The binder covers a surface of a SAM-dependent methyltransferase from Propionibacteriaceae where a helical patch, bearing an exposed phenylalanine, adjoins a loop with a tryptophan. Several arginines lie across this surface, along with an aspartate and backbone groups available for hydrogen bonding. All structures and binding effects described here are computed predictions, not measurements.

The target sequence is: MSAQRAAAQCWQAIAAVLTGERPEPPARPDWRADSVADWLVSLGWDRQALGERRRHCQQERLVWPDRLPDDLASGLEFARYSALLAEVRRLLGVDGLPSAIHHGPRIIGPAEERLLREVPPHSVQS

The starting design, a 79-residue minibinder, is: QLSEERRRKFRRWLFELLDSDNPGLFKPEITQSELEEIFRELGIPDAEEKARRIISAIEDEENVAEDIQRIARRLILLQ

Predicted starting complex, target first:
């Protein structure tokens, strides 16, 4: 997959999960969060509009951001997509929930994390 | 090649969960048994119990969803 097509897929995936719409990305997408944010604003999805959608989903107990459409998830580089999405959300005032660290149950504890740490993170070709 | 497909399904699930505002409302694409198999492949002890607890916590929208989300992000970064 060319770098340009991979970026376009990623931009479209970000728009889909934030807005529920699948707008066509511009002809020369890059991997900069401010470029994606400017694009969404140009489509009418500014901080206020996304904030209203976020609040509506919270009130109606709907998943937001939306689930990735299967066709956009195919071949998507999830780590890169997720990092770009997080930065776009921050730029548009809808960044993810901070969570108070609780005395929460340890389903996956430190010993398990150390075992997994011995394998370096993979570059995802998906 | 079963393990590769399972790893990709697992990674998709974890990233979608990490990205969600309300992870307790997110219905997983991965089944409890698939998660158990992944945990066994990774050498995580008590794989059945841990997979059951994670799925149950997500389905019940319990307060541990954020802890699961944080742990899932760390597991993804270690792969």
């Amino acid at each position: 997959m060319s770098a340009q097509r991979a970026a376009a897929q990623c931009w479209q995936a970000i728009a889909a999960v934030l807005t529920g719409e699948r707008p066509e990305p511009p002809a020369r997408p890059d991997w900069r969060a401010d470029s994606v944010a400017d694009w969404l604003v140009s489509l009418g999805w500014d901080r206020q509009a996304l904030g209203e959608r976020r609040r509506h989903c919270q009130q109606e107990r709907l998943v937001w951001p939306d689930r990735l459409p299967d066709d956009l998830a195919s071949g998507l580089e999830f780590a890169r997509y997720s990092a770009l999405l997080a930065e776009v959300r921050r730029l548009l005032g809808v960044d993810g929930l901070p969570s108070a660290i609780h005395h929460g149950p340890r389903i996956i504890g430190p010993a398990e994390e150390r075992l997994l740490r011995e394998v370096p993170p993979h570059s995802v070709q998906s | 090649q079963l393990s590769e497909e399972r790893r990709r399904k697992f990674r998709r699930w974890l990233f979608e969960l990490l990205d969600s505002d309300n992870p307790g409302l997110f219905k997983p694409e991965i089944t409890q048994s698939e998660l158990e198999e992944i945990f066994r492949e990774l050498g995580i002890p008590d794989a059945e119990e841990k997979a059951r607890r994670i799925i149950s916590a997500i389905e019940d929208e319990e307060n541990v969803a954020e802890d699961i989300q944080r742990i899932a992000r760390r597991l993804i970064l270690l792969q």

At the start, the binder's first helix lays Arg8, Arg12 and Phe15 against the target's Phe78. The loop after that helix brings binder Asp21 to the target's Arg54, Trp64 and Arg89. Each mutant is made from, and compared with, the best design so far, called the parent.

Does V64P make a better binder, a worse binder or an equivalent one? A far better binder, by prediction. Binder position 64 lies in the loop just before the fourth helix, and neither valine nor proline makes steady contact with the target there. The binder does settle into a different pose. Its Asp19 now rests against target Ser82 and its Asn22 against target Val63, while its Glu16, Ile44 and Lys50 lose their packing with target Leu68, Ile108 and Ile107, respectively.

Proline restricts the backbone, so it may hold the loop in a shape that seats the binder better, although the contacts alone do not explain so large a gain. This mutant becomes the parent.

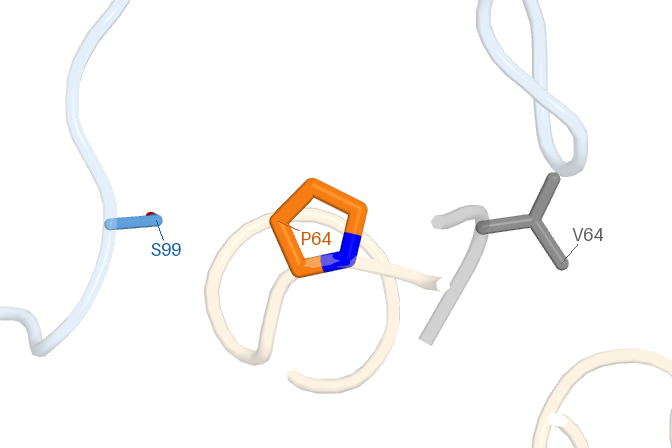
The V64P substitution near target Ser99, with the old binder laid onto the new pose, the old side chain in gray, the new one in orange and the target in blue. Throughout, dashed lines are the polar contacts of just the one model drawn; some don't hold up in repeat predictions, and the text doesn't count them.

How would F15Y, E29V and K50A together change the interaction with the target? They likely wouldn't, according to the prediction. On the binder's first helix, Tyr15 covers target Phe78, Ala79 and Ser82 just as phenylalanine does. In the following loop, Val29 gives up the glutamate's salt bridge to target Arg67 and only grazes that residue, while on the third helix Ala50 loses the lysine's contact with target Leu115. Those contacts seem dispensable, though losses and gains could be cancelling. The parent stays.

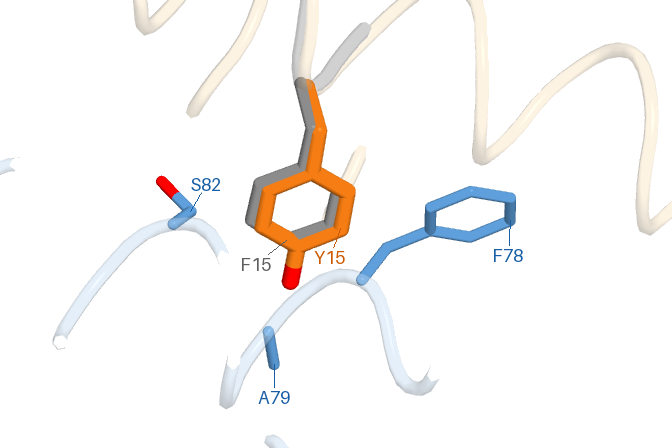
The F15Y substitution beside target Phe78, Ala79 and Ser82.

R12A with F26V and K27E: keep or toss, binding-wise? Toss; predicted binding worsens greatly. In the parent, Arg12 on the first helix forms a salt bridge with target Asp70, donates a hydrogen bond to the backbone of target Leu68, and lies against Asp70, Ala73 and Phe78. Alanine retains only the Phe78 contact.

In the binder's loop, Val26 just brushes target Val63, where phenylalanine meets both Val63 and Arg67, and Glu27 lacks the backbone hydrogen bond that Lys27 makes to target Arg67. The pose also moves, and binder Arg8 loses its hold on target Ala73, Gly75 and Leu76. Arg12 is a likely suspect, but this mutant cannot divide the blame.

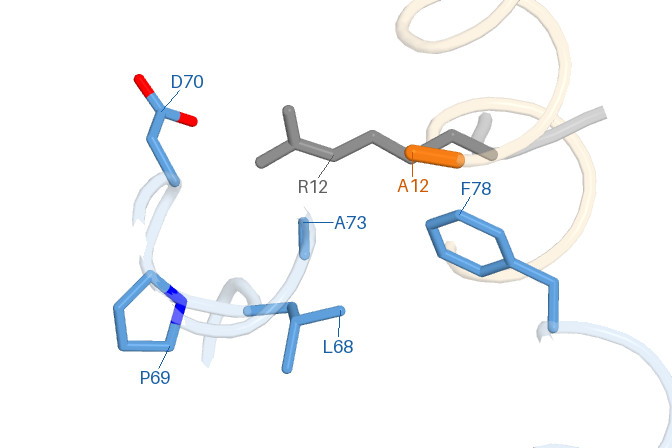
The R12A substitution with target Leu68, Pro69, Asp70, Ala73 and Phe78.

Is E62N an upgrade over the parent for binding? No, it is predicted to be a sideways move. Binder Glu62, in the loop before the fourth helix, has no steady partner on the target. Asparagine there touches target His103, and binder Ile71 picks up a contact with target Glu112. These additions lie outside the main site and apparently contribute little, so the substitution is not carried forward.

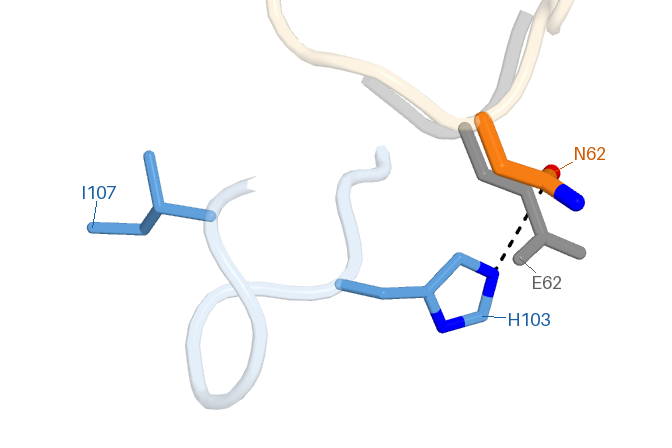
The E62N substitution near target His103 and Ile107.

Does the N63Q mutant gain or lose affinity for the target? Neither; computed affinity is about the same. In that same binder loop, Asn63 only skims target Ile108. Glutamine, longer by a methylene group, lies against target Ile107 and Ile108 and hydrogen bonds to the backbone of the latter. The extra contacts bring no evident benefit, perhaps because fixing a flexible polar side chain in place costs about as much as it returns. The parent is unchanged.

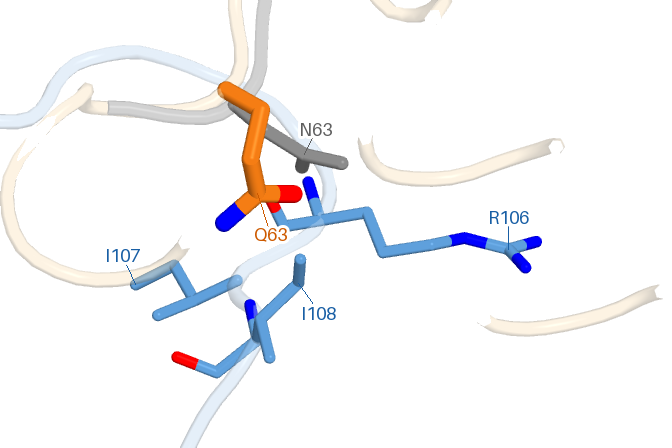
The N63Q substitution beside target Arg106, Ile107 and Ile108.

How does R12P rate: better binder, worse binder or equivalent? It is modelled as a far worse binder. Proline still touches target Phe78, but it loses the arginine's salt bridge to Asp70, hydrogen bond to Leu68 and contact with Ala73. Binder Arg8 again lets go of target Ala73, Gly75 and Leu76, and a new hydrogen bond from binder Arg74 to the backbone of target Leu116 does not compensate. Proline also tends to disrupt helices, so both the missing side chain and a strained backbone may contribute. The parent keeps Arg12.

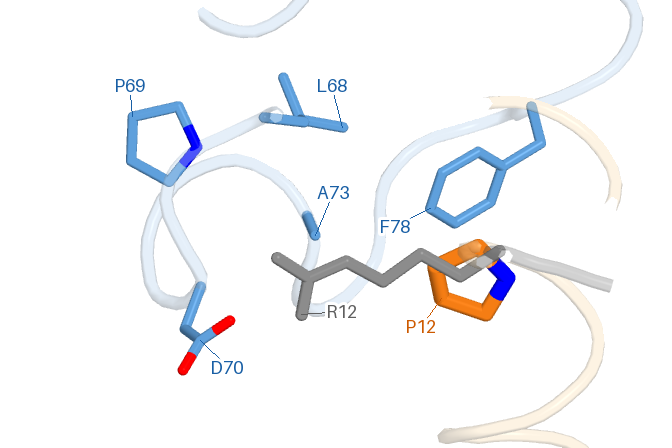
The R12P substitution facing target Leu68, Asp70, Ala73 and Phe78.

What would E66A do to the interaction with the target? It is expected to leave it much as it is. Glu66, on the binder's fourth helix, makes only glancing contact with target Leu97, and alanine does the same. The carboxylate has no salt bridge or hydrogen bond to the target to lose, which probably explains the tolerance. The substitution is set aside.

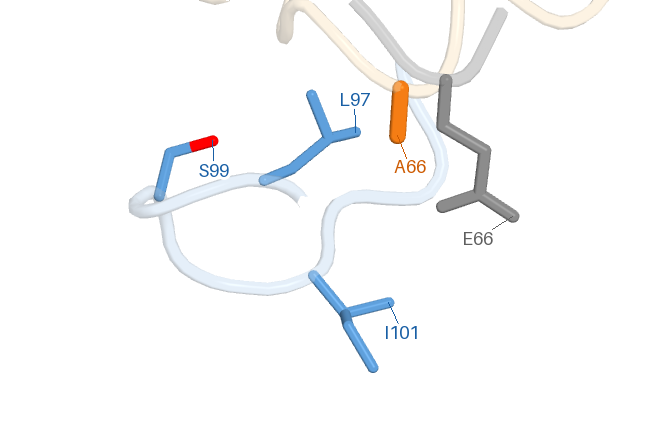
The E66A substitution near target Leu97, Ser99 and Ile101.

For binding, is D21N one to keep or toss? Toss; modelled binding becomes far worse. In the parent's loop, Asp21 forms salt bridges with target Arg54 and Arg89, shares a backbone-to-backbone hydrogen bond with target Trp64, and nestles against Trp64 and Pro98. With asparagine, the binder cannot be placed reliably on the target, so there are no new contacts to interpret. Because asparagine is nearly the same size as aspartate but neutral, the likely lesson is that these target arginines need a negative charge. Asp21 stays.

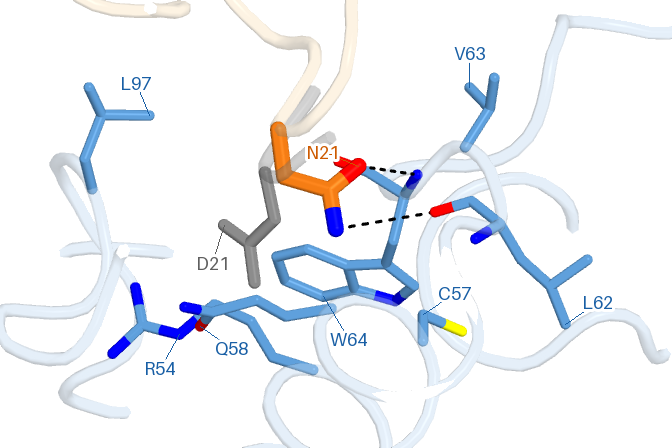
The D21N substitution with target residues including Arg54, Leu62, Val63 and Trp64.

Is L18E an upgrade on the parent? No, it is a large downgrade in predicted binding. Leu18, on the binder's first helix, lightly touches target Ser82. Glutamate makes no lasting contact, and neighbouring binder Asp19 stops packing against Ser82. Such small changes hardly account for the result. Leucine may help support the helix within the binder's own fold, in a setting poorly suited to a charge. The mutant is dropped.

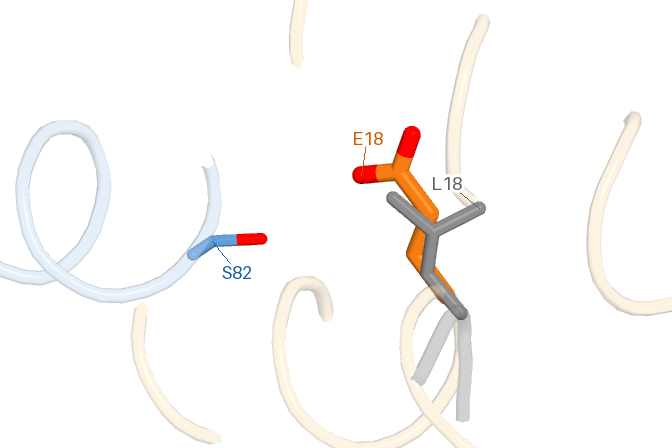
The L18E substitution beside target Ser82.

Does a mutant carrying R8H, F15Y and D19A gain or lose affinity? Neither; its predicted affinity is close to the parent's. All three substitutions lie on the first helix. His8 stays against target Phe78 but lacks the arginine's contact with Gly75 and its hydrogen bonds to the backbone of Ala73 and Leu76. Tyr15 keeps the phenylalanine's partners. Ala19 loses the aspartate's contacts with target Ser82 and Leu85, while its backbone still bonds to target Arg89.

Elsewhere, binder Arg11, Glu16 and Ala57 gain contacts with target Phe78, Leu68 and Glu112, respectively. The Arg8 and Asp19 side chains thus look replaceable, at least in this combination. None of the three substitutions is adopted here.

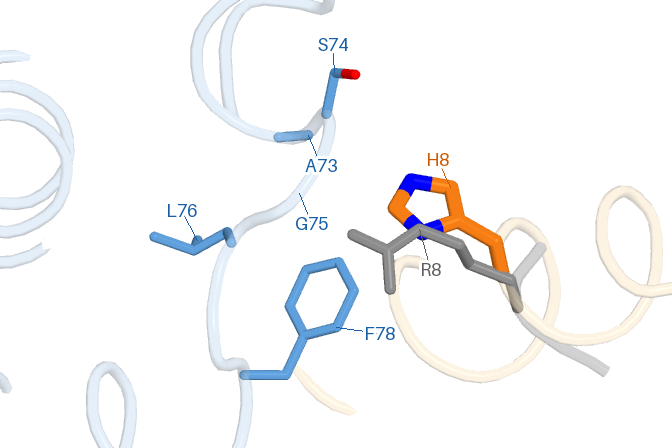
The R8H substitution with target Ala73, Ser74, Gly75, Leu76 and Phe78.

Does F26V alone give a better, worse or equivalent binder? An equivalent one, as computed. The binder's Phe26 leans on target Val63 and Arg67, whereas the smaller valine scarcely reaches Val63. Binder Ile54 gains a contact with target Leu116, and binder Arg12 comes close to the like charge of target Arg67. The parent stays, but the ring at position 26 appears unnecessary, which suggests that the earlier loss with R12A, F26V and K27E owes more to the other two substitutions.

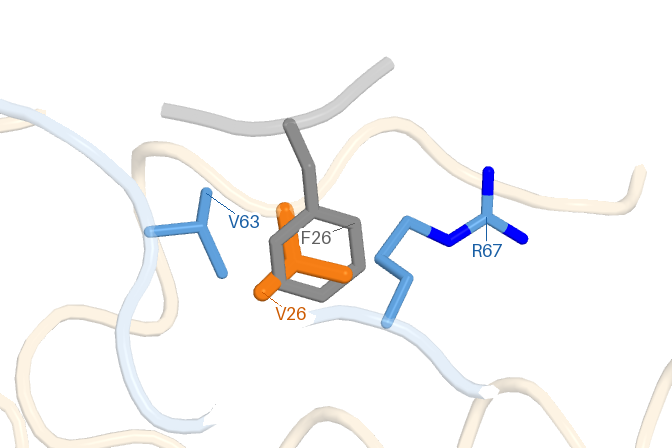
The F26V substitution next to target Val63 and Arg67.

How would combining F15Y, F26V and E36A change the interaction? It is predicted to strengthen it. Tyr15 sits on target Phe78, Ala79 and Ser82 as phenylalanine does, and this time Val26 keeps contact with both target Val63 and Arg67. Position 36, on the binder's second helix, has no steady target contact as either glutamate or alanine. Binder Arg11 gains a contact with target Phe78, while binder Asn22 loses its contact with target Val63.

These contacts do not clearly explain the gain, and no single substitution can take the credit: F26V is neutral alone, F15Y also appears in neutral combinations, and E36A is untested by itself. All three join V64P in the new parent.

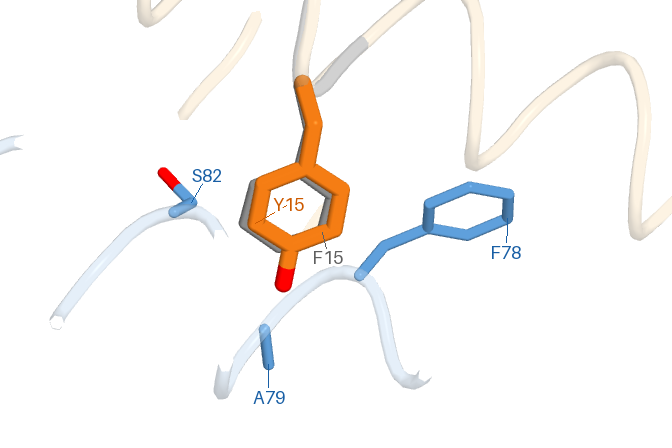
The F15Y substitution against target Phe78, Ala79 and Ser82.

Y15I: keep or toss? Toss; computed binding worsens. Isoleucine still meets target Phe78, but it trades the tyrosine's contacts with Ala79 and Ser82 for Tyr81. New contacts from binder Ile44, Ala57 and Arg70 to target Val119, Ile107 and Glu113, respectively, do not make up the difference. A flat aromatic ring, whether phenylalanine or tyrosine, probably spans this stretch of target helix better than a short, branched side chain. Tyr15 remains.

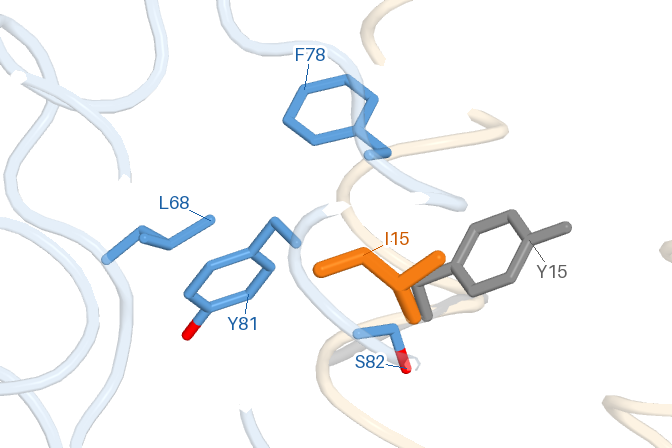
The Y15I substitution with target Leu68, Phe78, Tyr81 and Ser82, the old binder overlaid on the new pose.

Does R6V upgrade the parent's binding? No, the prediction makes it a sideways move. Although position 6 belongs to the binder's first helix, neither arginine nor valine there holds any steady contact with the target. It presumably points away from the interface, where removing a charge matters little. The parent keeps Arg6.

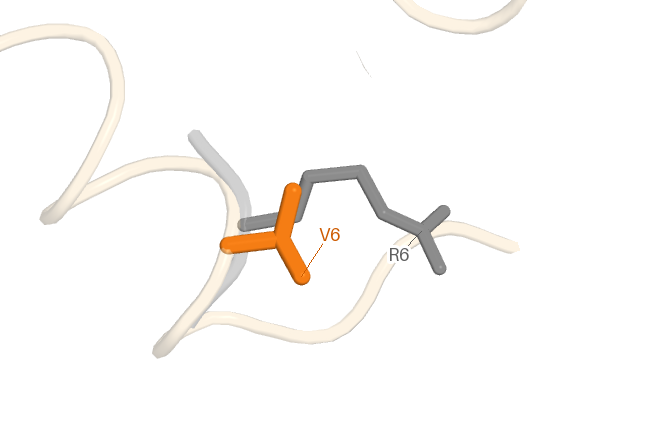
The R6V substitution, with the old binder overlaid on the new pose and no target residue near enough to draw.

Is affinity gained or lost with N22D? The mutant is predicted to lose affinity. In the parent's loop, Asn22 makes only faint contact with target Leu62 and Trp64, and aspartate makes none that persists. The binder shifts, and its Arg8 loses contact with target Gly75 and its bonds to the backbone of Ala73 and Leu76. Another negative charge beside binder Asp19 and Asp21 may disturb the loop, so an arginine-rich surface need not welcome an acid at every position. The substitution is discarded.

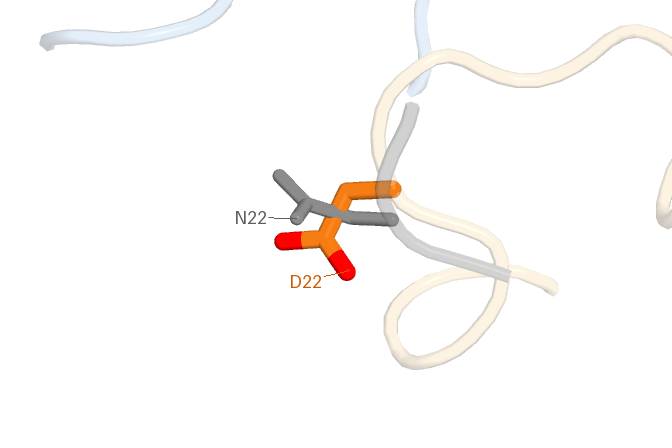
The N22D substitution, with the old binder laid onto the new pose and no target residue within drawing range.

Is the R12V mutant a better binder, a worse binder or equivalent? A far worse binder, the prediction says. Valine keeps only the contact with target Phe78, losing the arginine's links to Leu68, Asp70 and Ala73. Binder Arg8 once more releases target Ala73, Gly75 and Leu76, and a new contact between binder Leu78 and target Val119 offers no rescue. Since valine disturbs a helix less than proline does, the common cause is probably the loss of arginine's reach and polar tip. The parent stands.

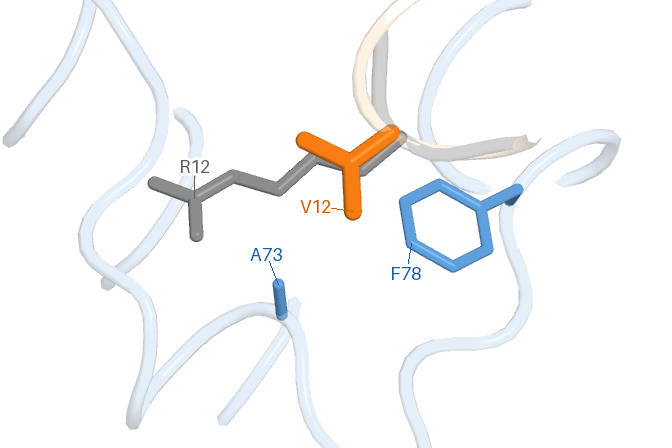
The R12V substitution near target Ala73 and Phe78, with the old binder superposed on the new pose.

How would R11Y, R12E and D19S together alter the interaction? They are expected to weaken it greatly. Along the first helix, Tyr11 loses the arginine's contact with target Phe78, while Glu12 touches Phe78 and nothing else. Ser19 keeps the backbone hydrogen bond to target Arg89 but not the aspartate's contacts with Ser82 and Leu85. The pose changes, and binder Arg8 again parts from target Ala73, Gly75 and Leu76.

Glutamate cannot replace a salt bridge to target Asp70 and may be repelled by it. That fits the other results at position 12, although the accompanying substitutions could contribute. None is retained.

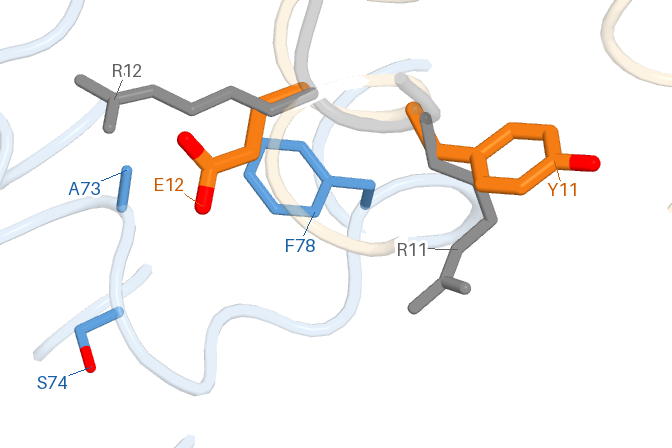
The R12E and R11Y substitutions near target Ala73, Ser74 and Phe78, with the old binder laid onto the new pose.

The best design overall carries V64P, F15Y, F26V and E36A. It is predicted to bind far better than the starting design, and its interface is modelled with confidence.

Its sequence is: QLSEERRRKFRRWLYELLDSDNPGLVKPEITQSELAEIFRELGIPDAEEKARRIISAIEDEENPAEDIQRIARRLILLQ

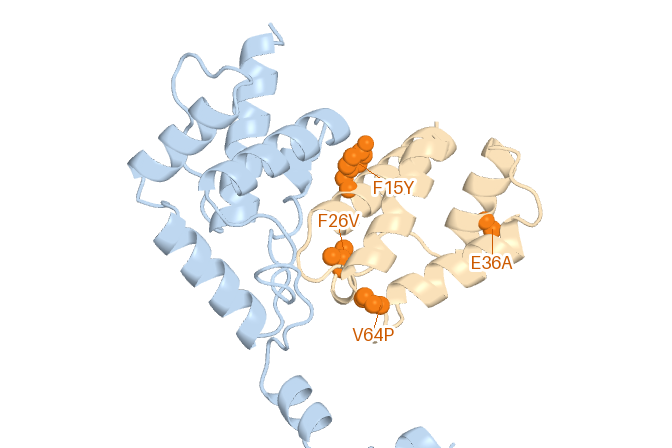
The whole final complex, with the target in pale blue, the binder in pale orange and the side chains that differ from the start as orange spheres.

What, then, does this target want from a binder? The predictions favor an interface carried by the first helix and the loop after it, with oppositely charged anchors. Binder Arg12 reaches target Asp70 and the Leu68 backbone, and binder Asp21 pairs with target Arg54 and Arg89. Between them, they favor an aromatic ring at binder position 15, lying across target Phe78, Ala79 and Ser82. They also favor proline at binder position 64, leucine at 18 and asparagine at 22, even though these touch the target little or not at all. Binder positions 6, 26, 62, 63 and 66 tolerate the substitutions tried, as do 8, 19, 29 and 50 within particular combinations.

The predictions argue against shortening Arg12 or reversing its charge, neutralizing Asp21, replacing the ring at 15 with isoleucine, and adding an acid at 18 or 22. They give little reward for extra contacts outside the main site, and such contacts do not make up for a lost anchor.